# Side-chain swaps in a nanobody against an SHSP domain-containing protein

The target is an SHSP domain-containing protein from Candidatus Schekmanbacteria.

Target sequence: MDIYDKKPEEGIMDFEEFFDRFHNFVRHSRFSLEAVWRPSIDIVESDEEVIIFAELAGVNKSEVEITYKDGILRLRGNRKQPYAQNKKKFTQLEIEHGRFERLIKIEEKINAEEISVNLEEGILKIRLPFKERRKIIKVEIEE

Starting nanobody, numbered sequentially like the target: QVQLQESGGGLVQPGGSLRLSCAASGTNFADRAVGWYRQAPGKERELVASIFESDIKLYAESVEGRFTISRDNVKNTLYLQMNSLKPEDTAMYYCRDRRTNSWGQGTQVTVSS

A model of the two together, with the target as the first chain:
Amino acid sequence: MDIYDKKPEEGIMDFEEFFDRFHNFVRHSRFSLEAVWRPSIDIVESDEEVIIFAELAGVNKSEVEITYKDGILRLRGNRKQPYAQNKKKFTQLEIEHGRFERLIKIEEKINAEEISVNLEEGILKIRLPFKERRKIIKVEIEE
Amino acid sequence: QVQLQESGGGLVQPGGSLRLSCAASGTNFADRAVGWYRQAPGKERELVASIFESDIKLYAESVEGRFTISRDNVKNTLYLQMNSLKPEDTAMYYCRDRRTNSWGQGTQVTVSS
């Protein structure tokens, strides 16, 4: 059965059916071997930096890890389900939980020493300053 | 005012482990962006690992899975646990507080047989 053809809006899904569907999704996914879902992201660029925003509502800050090398930024973490141990009837299930990962390619050379990261109100903000912009900034003074 | 003192470096064989410490005075590492950097002879200084105000961690890919950054807010100390050390990890290791742009004096790590 092709998991991508299943339409979740057609019925009520119990917890056991949810786990079976989730397990099958992970097995057939083209994500990384451990990742279950991919956070939505925005990537914006200014003259001085690239800024990445990721939607990580409900993610514990301690569960987030970032790795950077030569234009590849890897964002990893885990989002725990809010409902544990109780038998529940699920009417609508759309929020993704579990391990997540995104690989983001950045074309410009980044000053990795100055990367900054903040998570507020469920939005992760990663600032990646350009390596060469630090040498040019003082000549861009408006006259 | 801010003083950072690294320790824990030394000579170690390939595959060995070291734990670096950075003790701080004049600042509080809690809720601060702090990190470890290294510089090998003839090379530019590079980021090894950072822990940000949010406790989110950033690692250079070259050390991912081998090094672990942590901090102890009671002792006001930043740590770098270094496992599976390789000769290319040989460098002077520096602690940095990003907000004040303060650096320590460095501790030497040498990985050789």

Every structure and binding effect here is a computer prediction, not a measurement.

## Glycine in place of Phe52

The nanobody's Phe52, in CDR2, rests against target Ile115, Ser116 and Val117. With glycine there, predicted affinity falls, and the starting design remains the current lead. The mutant cannot be placed reliably, probably because glycine has no side chain to cover this stretch.

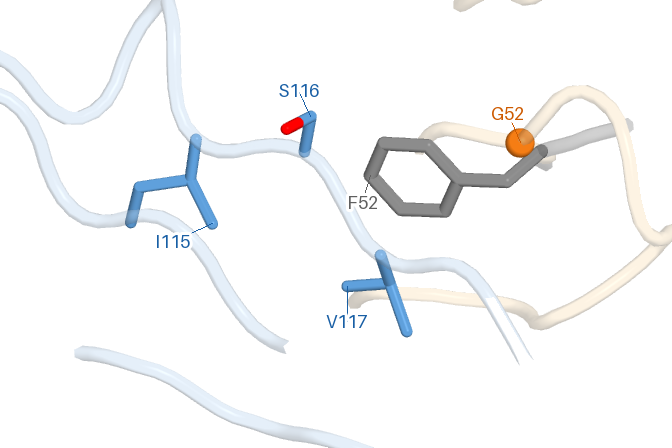
Glycine in place of Phe52 near Ile115, Ser116 and Val117, with the old side chain gray, the new residue orange and target residues blue. Dashes in these pictures mark polar contacts in a single prediction; the text follows the consensus of the predictions, so the two can differ.

## Tyrosine in place of Leu58

Leu58, also in CDR2, touches target Ile66, Thr67 and Ile115. The swap's predicted effect is negative. Tyrosine reaches target Tyr68 but leaves Ile115, and nanobody Tyr59 loses its backbone hydrogen bond to Tyr68. The ring may push the paired backbones apart.

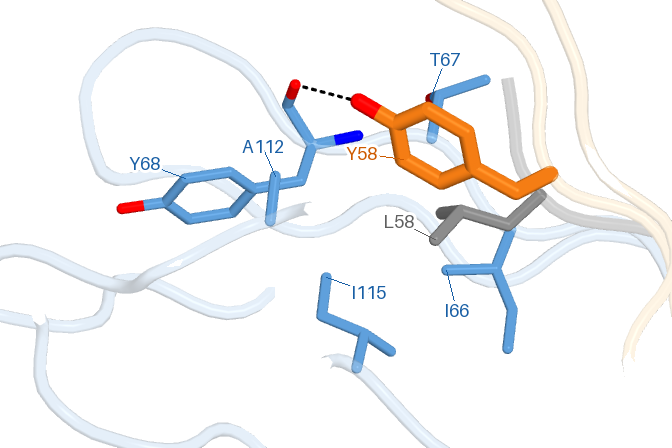
Tyrosine in place of Leu58, with target Ile66, Thr67, Tyr68 and Ile115.

## Lysine in place of Arg96

In CDR3, Arg96 hydrogen-bonds to the backbone of target Glu113 and forms a salt bridge with Glu114. Predicted affinity falls with lysine. Despite its positive charge, it makes no lasting contact, and nanobody Arg45 and Arg98 lose their salt bridges to these glutamates. That wider disturbance may explain the cost.

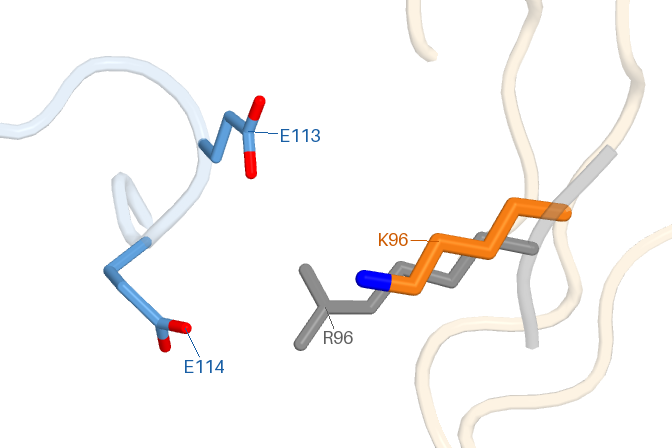
Lysine in place of Arg96, beside target Glu113 and Glu114.

## Tyrosine in place of Phe52, isoleucine in place of Ser54

Phe52 covers target residues 115 to 117, while Ser54, further along CDR2, touches target Lys61. Together, the swaps have a negative predicted effect. Tyrosine hydrogen-bonds to the Ile115 backbone, and isoleucine extends to target Asn118 and Leu119. These added contacts do not explain the decline, and neither swap can be blamed alone.

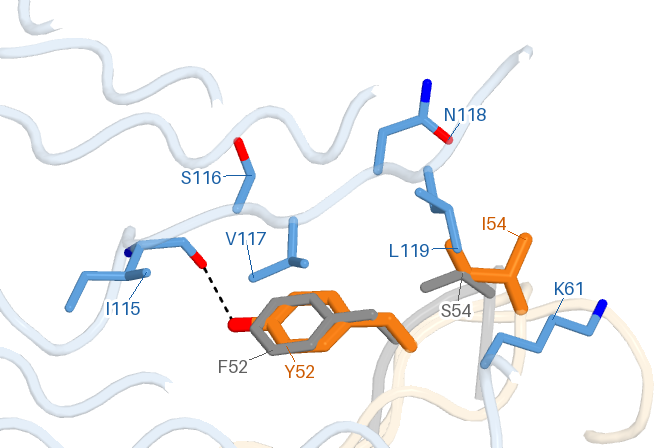
Tyrosine in place of Phe52 and isoleucine in place of Ser54, with target Lys61 and Ile115 through Leu119.

## Phenylalanine in place of Leu58

This mutant puts a ring without a hydroxyl where leucine meets target Ile66, Thr67 and Ile115. Predicted affinity falls. Phenylalanine keeps those partners and adds Tyr68, yet the backbone bond from nanobody Tyr59 to Tyr68 breaks again. Bulk is the likely problem.

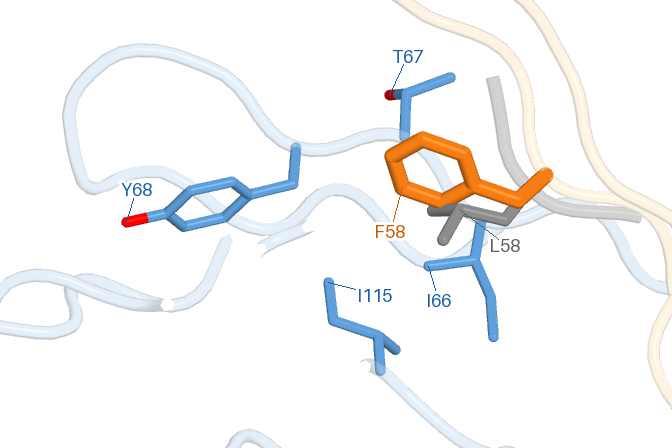
Phenylalanine in place of Leu58, with target Ile66, Thr67, Tyr68 and Ile115.

## Arginine in place of Ile56

Ile56 of CDR2 nestles among target Lys61, Val64 and Val117. Arginine's predicted effect is strongly negative. No dependable binding arrangement emerges, plausibly because a long, positive side chain suits neither the greasy valines nor the like-charged lysine.

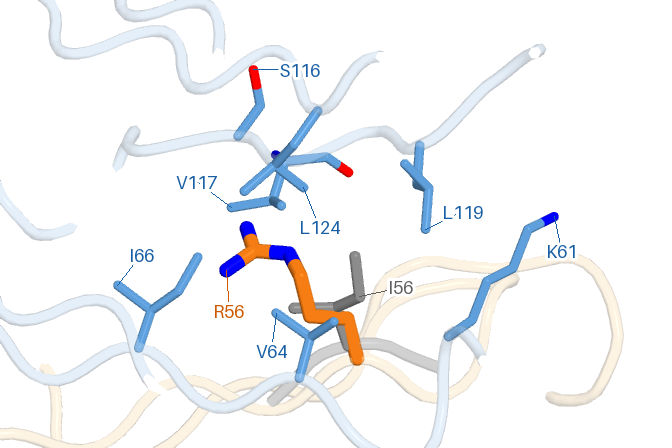
Arginine in place of Ile56, overlaid on the earlier design's pose near target Lys61, Val64 and Val117.

## Valine in place of Phe52

Here a small hydrophobic side chain replaces the ring lying on target Ile115, Ser116 and Val117. Predicted affinity falls sharply. The mutant's position on the target is uncertain, suggesting that hydrophobicity without phenylalanine's reach and shape is not enough.

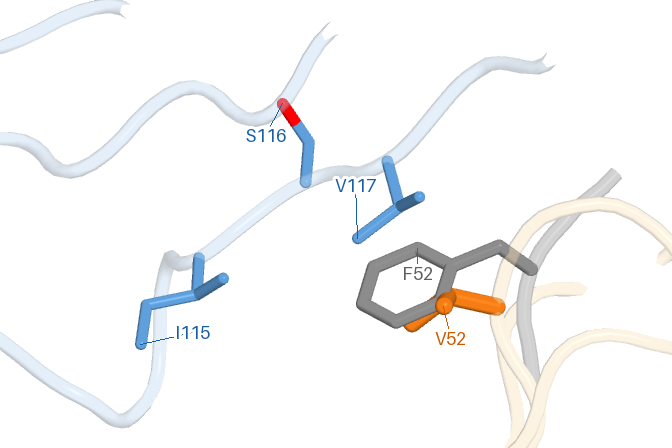
Valine in place of Phe52, near target Ile115, Ser116 and Val117.

## Glutamine in place of Arg98

Arg98 in CDR3 forms a salt bridge with target Glu114 and hydrogen-bonds to the backbones of Glu114 and Ile115. With glutamine, predicted affinity rises, and this mutant becomes the current lead. Only the Ile115 bond survives, while nanobody Ser54 gains one to the target's Val117 backbone. Perhaps a neutral amide supplies the useful bond without crowding a second positive charge near Arg96.

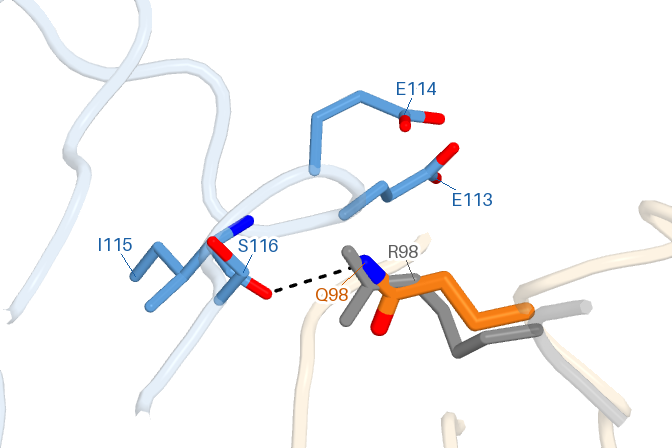
Glutamine in place of Arg98, with target Glu113 through Ser116.

## Arginine in place of Lys57, serine in place of Leu58

In the current lead, Lys57 of CDR2 pairs backbone to backbone with target Ile66, and Leu58 touches Ile66 and Ile115. The double swap has a large negative predicted effect. No trustworthy complex results. Losing leucine's hydrophobic packing is a plausible cause, but the two swaps are not tested separately.

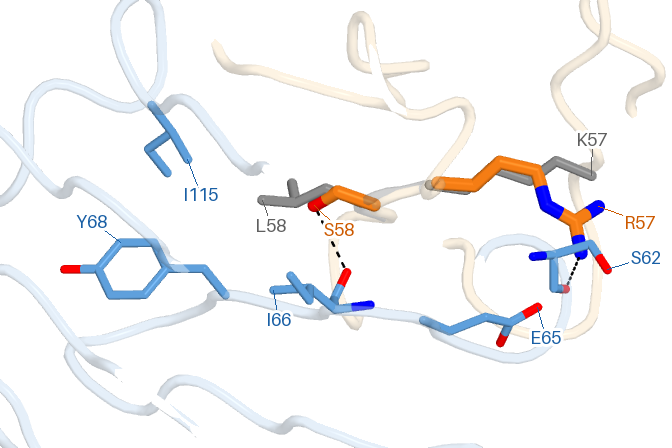
Arginine in place of Lys57 and serine in place of Leu58, near target Glu65, Ile66, Tyr68 and Ile115.

## Asparagine in place of Arg96

Arg96 still engages target Glu113 and Glu114, now with Gln98 nearby. Predicted affinity is essentially unchanged by asparagine, so the current lead keeps arginine. Asn96 has no persistent partner, but Gln98 picks up both glutamates and nanobody Glu61 forms a salt bridge with target Arg74. Such compensation, in a different background, may be why this swap fares differently from lysine.

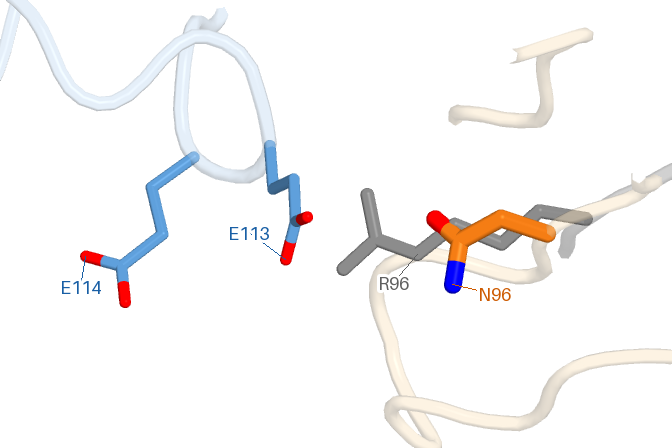
Asparagine in place of Arg96, beside target Glu113 and Glu114.

## Glutamine in place of Ser54

Ser54 now hydrogen-bonds to the backbone of target Val117. The predicted effect of glutamine is positive, making this mutant the current lead. It lies against target Lys61, Asn118 and Leu119 and hydrogen-bonds to the Leu119 backbone. A flexible side chain with a polar tip seems to suit this partly polar surface.

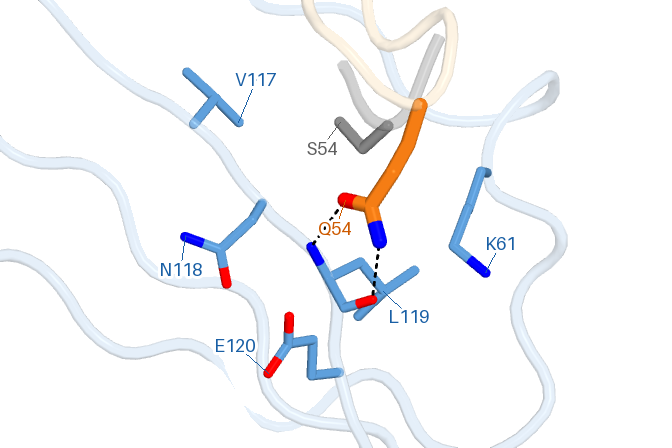
Glutamine in place of Ser54, with target Lys61 and Val117 through Glu120.

## Tyrosine in place of Leu58, alongside Gln54 and Gln98

With both glutamines present, Leu58 contacts target Ile66 and Ile115. This time predicted affinity falls steeply with tyrosine. The ring adds target Thr67 and Tyr68, but nanobody Tyr59 again loses its backbone bond to Tyr68, and nanobody Glu44 its salt bridge to target Lys131. Extra side-chain contact apparently cannot repay disrupted backbone pairing.

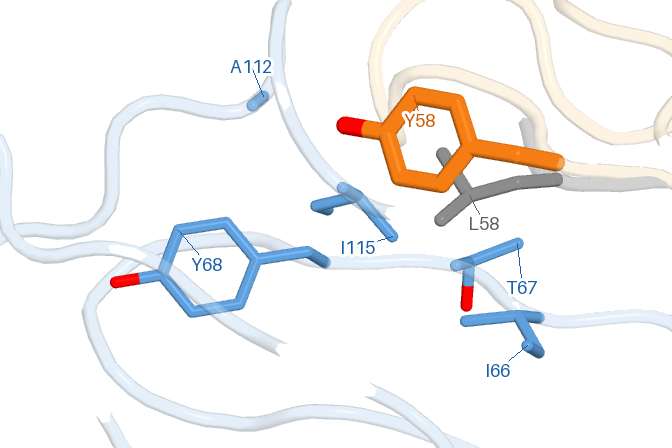
Tyrosine in place of Leu58 in the newer background, with target Ile66, Thr67, Tyr68 and Ile115.

## Histidine in place of Gln98

Gln98 hydrogen-bonds to the backbone of target Ile115. Swapping in histidine has a negative predicted effect. The bond disappears and the ring only grazes target Glu113, probably because it is too short and rigid to follow glutamine's path.

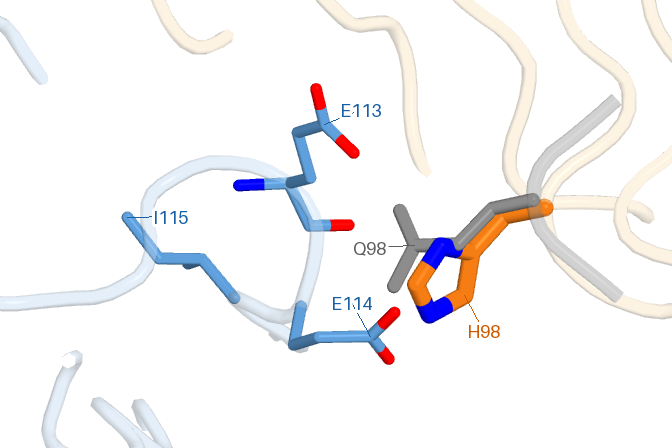
Histidine in place of Gln98, with target Glu113, Glu114 and Ile115.

## Methionine in place of Val34, glycine in place of Gln54

Val34 in CDR1 has no regular contact with the target, whereas Gln54 meets target Lys61, Asn118 and Leu119. Predicted affinity rises, and the current lead takes both swaps. Met34 also stays off the target. Gly54 bonds backbone to backbone with target Ser62, nanobody Lys57 does likewise with target Val64, and nanobody Glu53 forms a salt bridge with Lys61, though it nears the like-charged target Glu120. Glycine may let CDR2 settle closer, but methionine could contribute from within the fold.

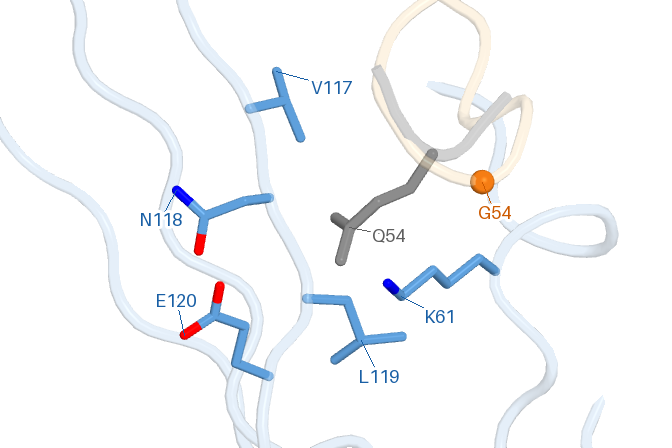
Glycine in place of Gln54, with target Lys61 and Val117 through Glu120.

## Isoleucine in place of Gly54

Gly54 meets the target through its backbone bond to Ser62. With isoleucine, the predicted effect is strongly negative. The side chain touches target Lys61 and Leu119, but the Ser62 bond and nanobody Glu53's salt bridge vanish. A stiff, branched residue probably prevents the loop shape that glycine allows, without offering glutamine's hydrogen bond.

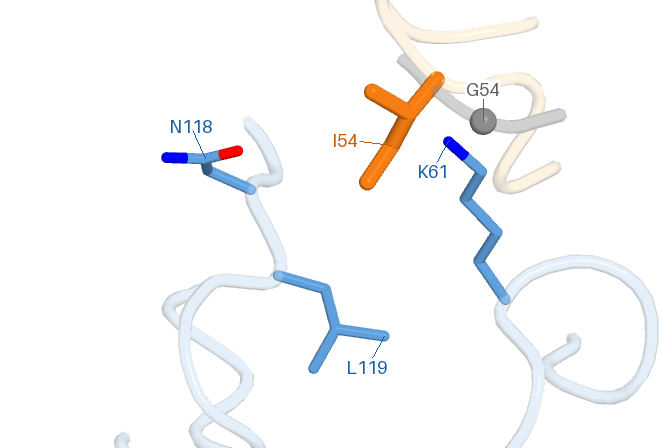
Isoleucine in place of Gly54, with target Lys61, Asn118 and Leu119.

## What this target wants from a binder

The best design carries methionine in place of Val34, glycine in place of Ser54 and glutamine in place of Arg98. Its predicted affinity is far above the starting design's, and its interface is modelled with confidence.

Final nanobody: QVQLQESGGGLVQPGGSLRLSCAASGTNFADRAMGWYRQAPGKERELVASIFEGDIKLYAESVEGRFTISRDNVKNTLYLQMNSLKPEDTAMYYCRDQRTNSWGQGTQVTVSS

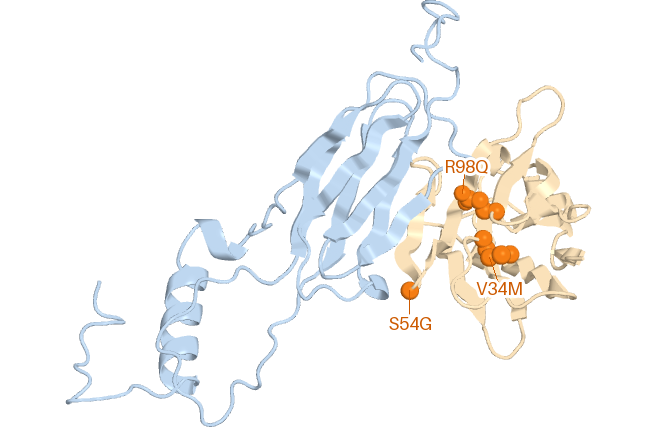
The final complex, with the target pale blue, the nanobody pale orange and side chains that differ from the start as orange spheres.

The predictions favor an interface carried by CDR2 and the adjoining framework, with the backbones of nanobody Lys57, Tyr59 and Glu61 paired along the target strand from Val64 to Tyr68. Nanobody Phe52, Ile56 and Leu58 supply hydrophobic packing against target Val64, Ile66, Ile115 and Val117. Position 52 appears to need a ring, and positions 56 and 58 medium-sized aliphatic side chains.

At nanobody position 54, the predictions favor glycine, tested with Met34, or flexible, polar glutamine. At 98 they prefer glutamine bonded to the target's Ile115 backbone. Nanobody Arg45 and Arg96 complement target Glu113 and Glu114, although asparagine can stand in at 96 once Gln98 is present.

They disfavor small residues at 52, isoleucine at 54, arginine at 56, lysine at 96, histidine at 98, and aromatic rings at 58, which add contacts at the expense of backbone pairing.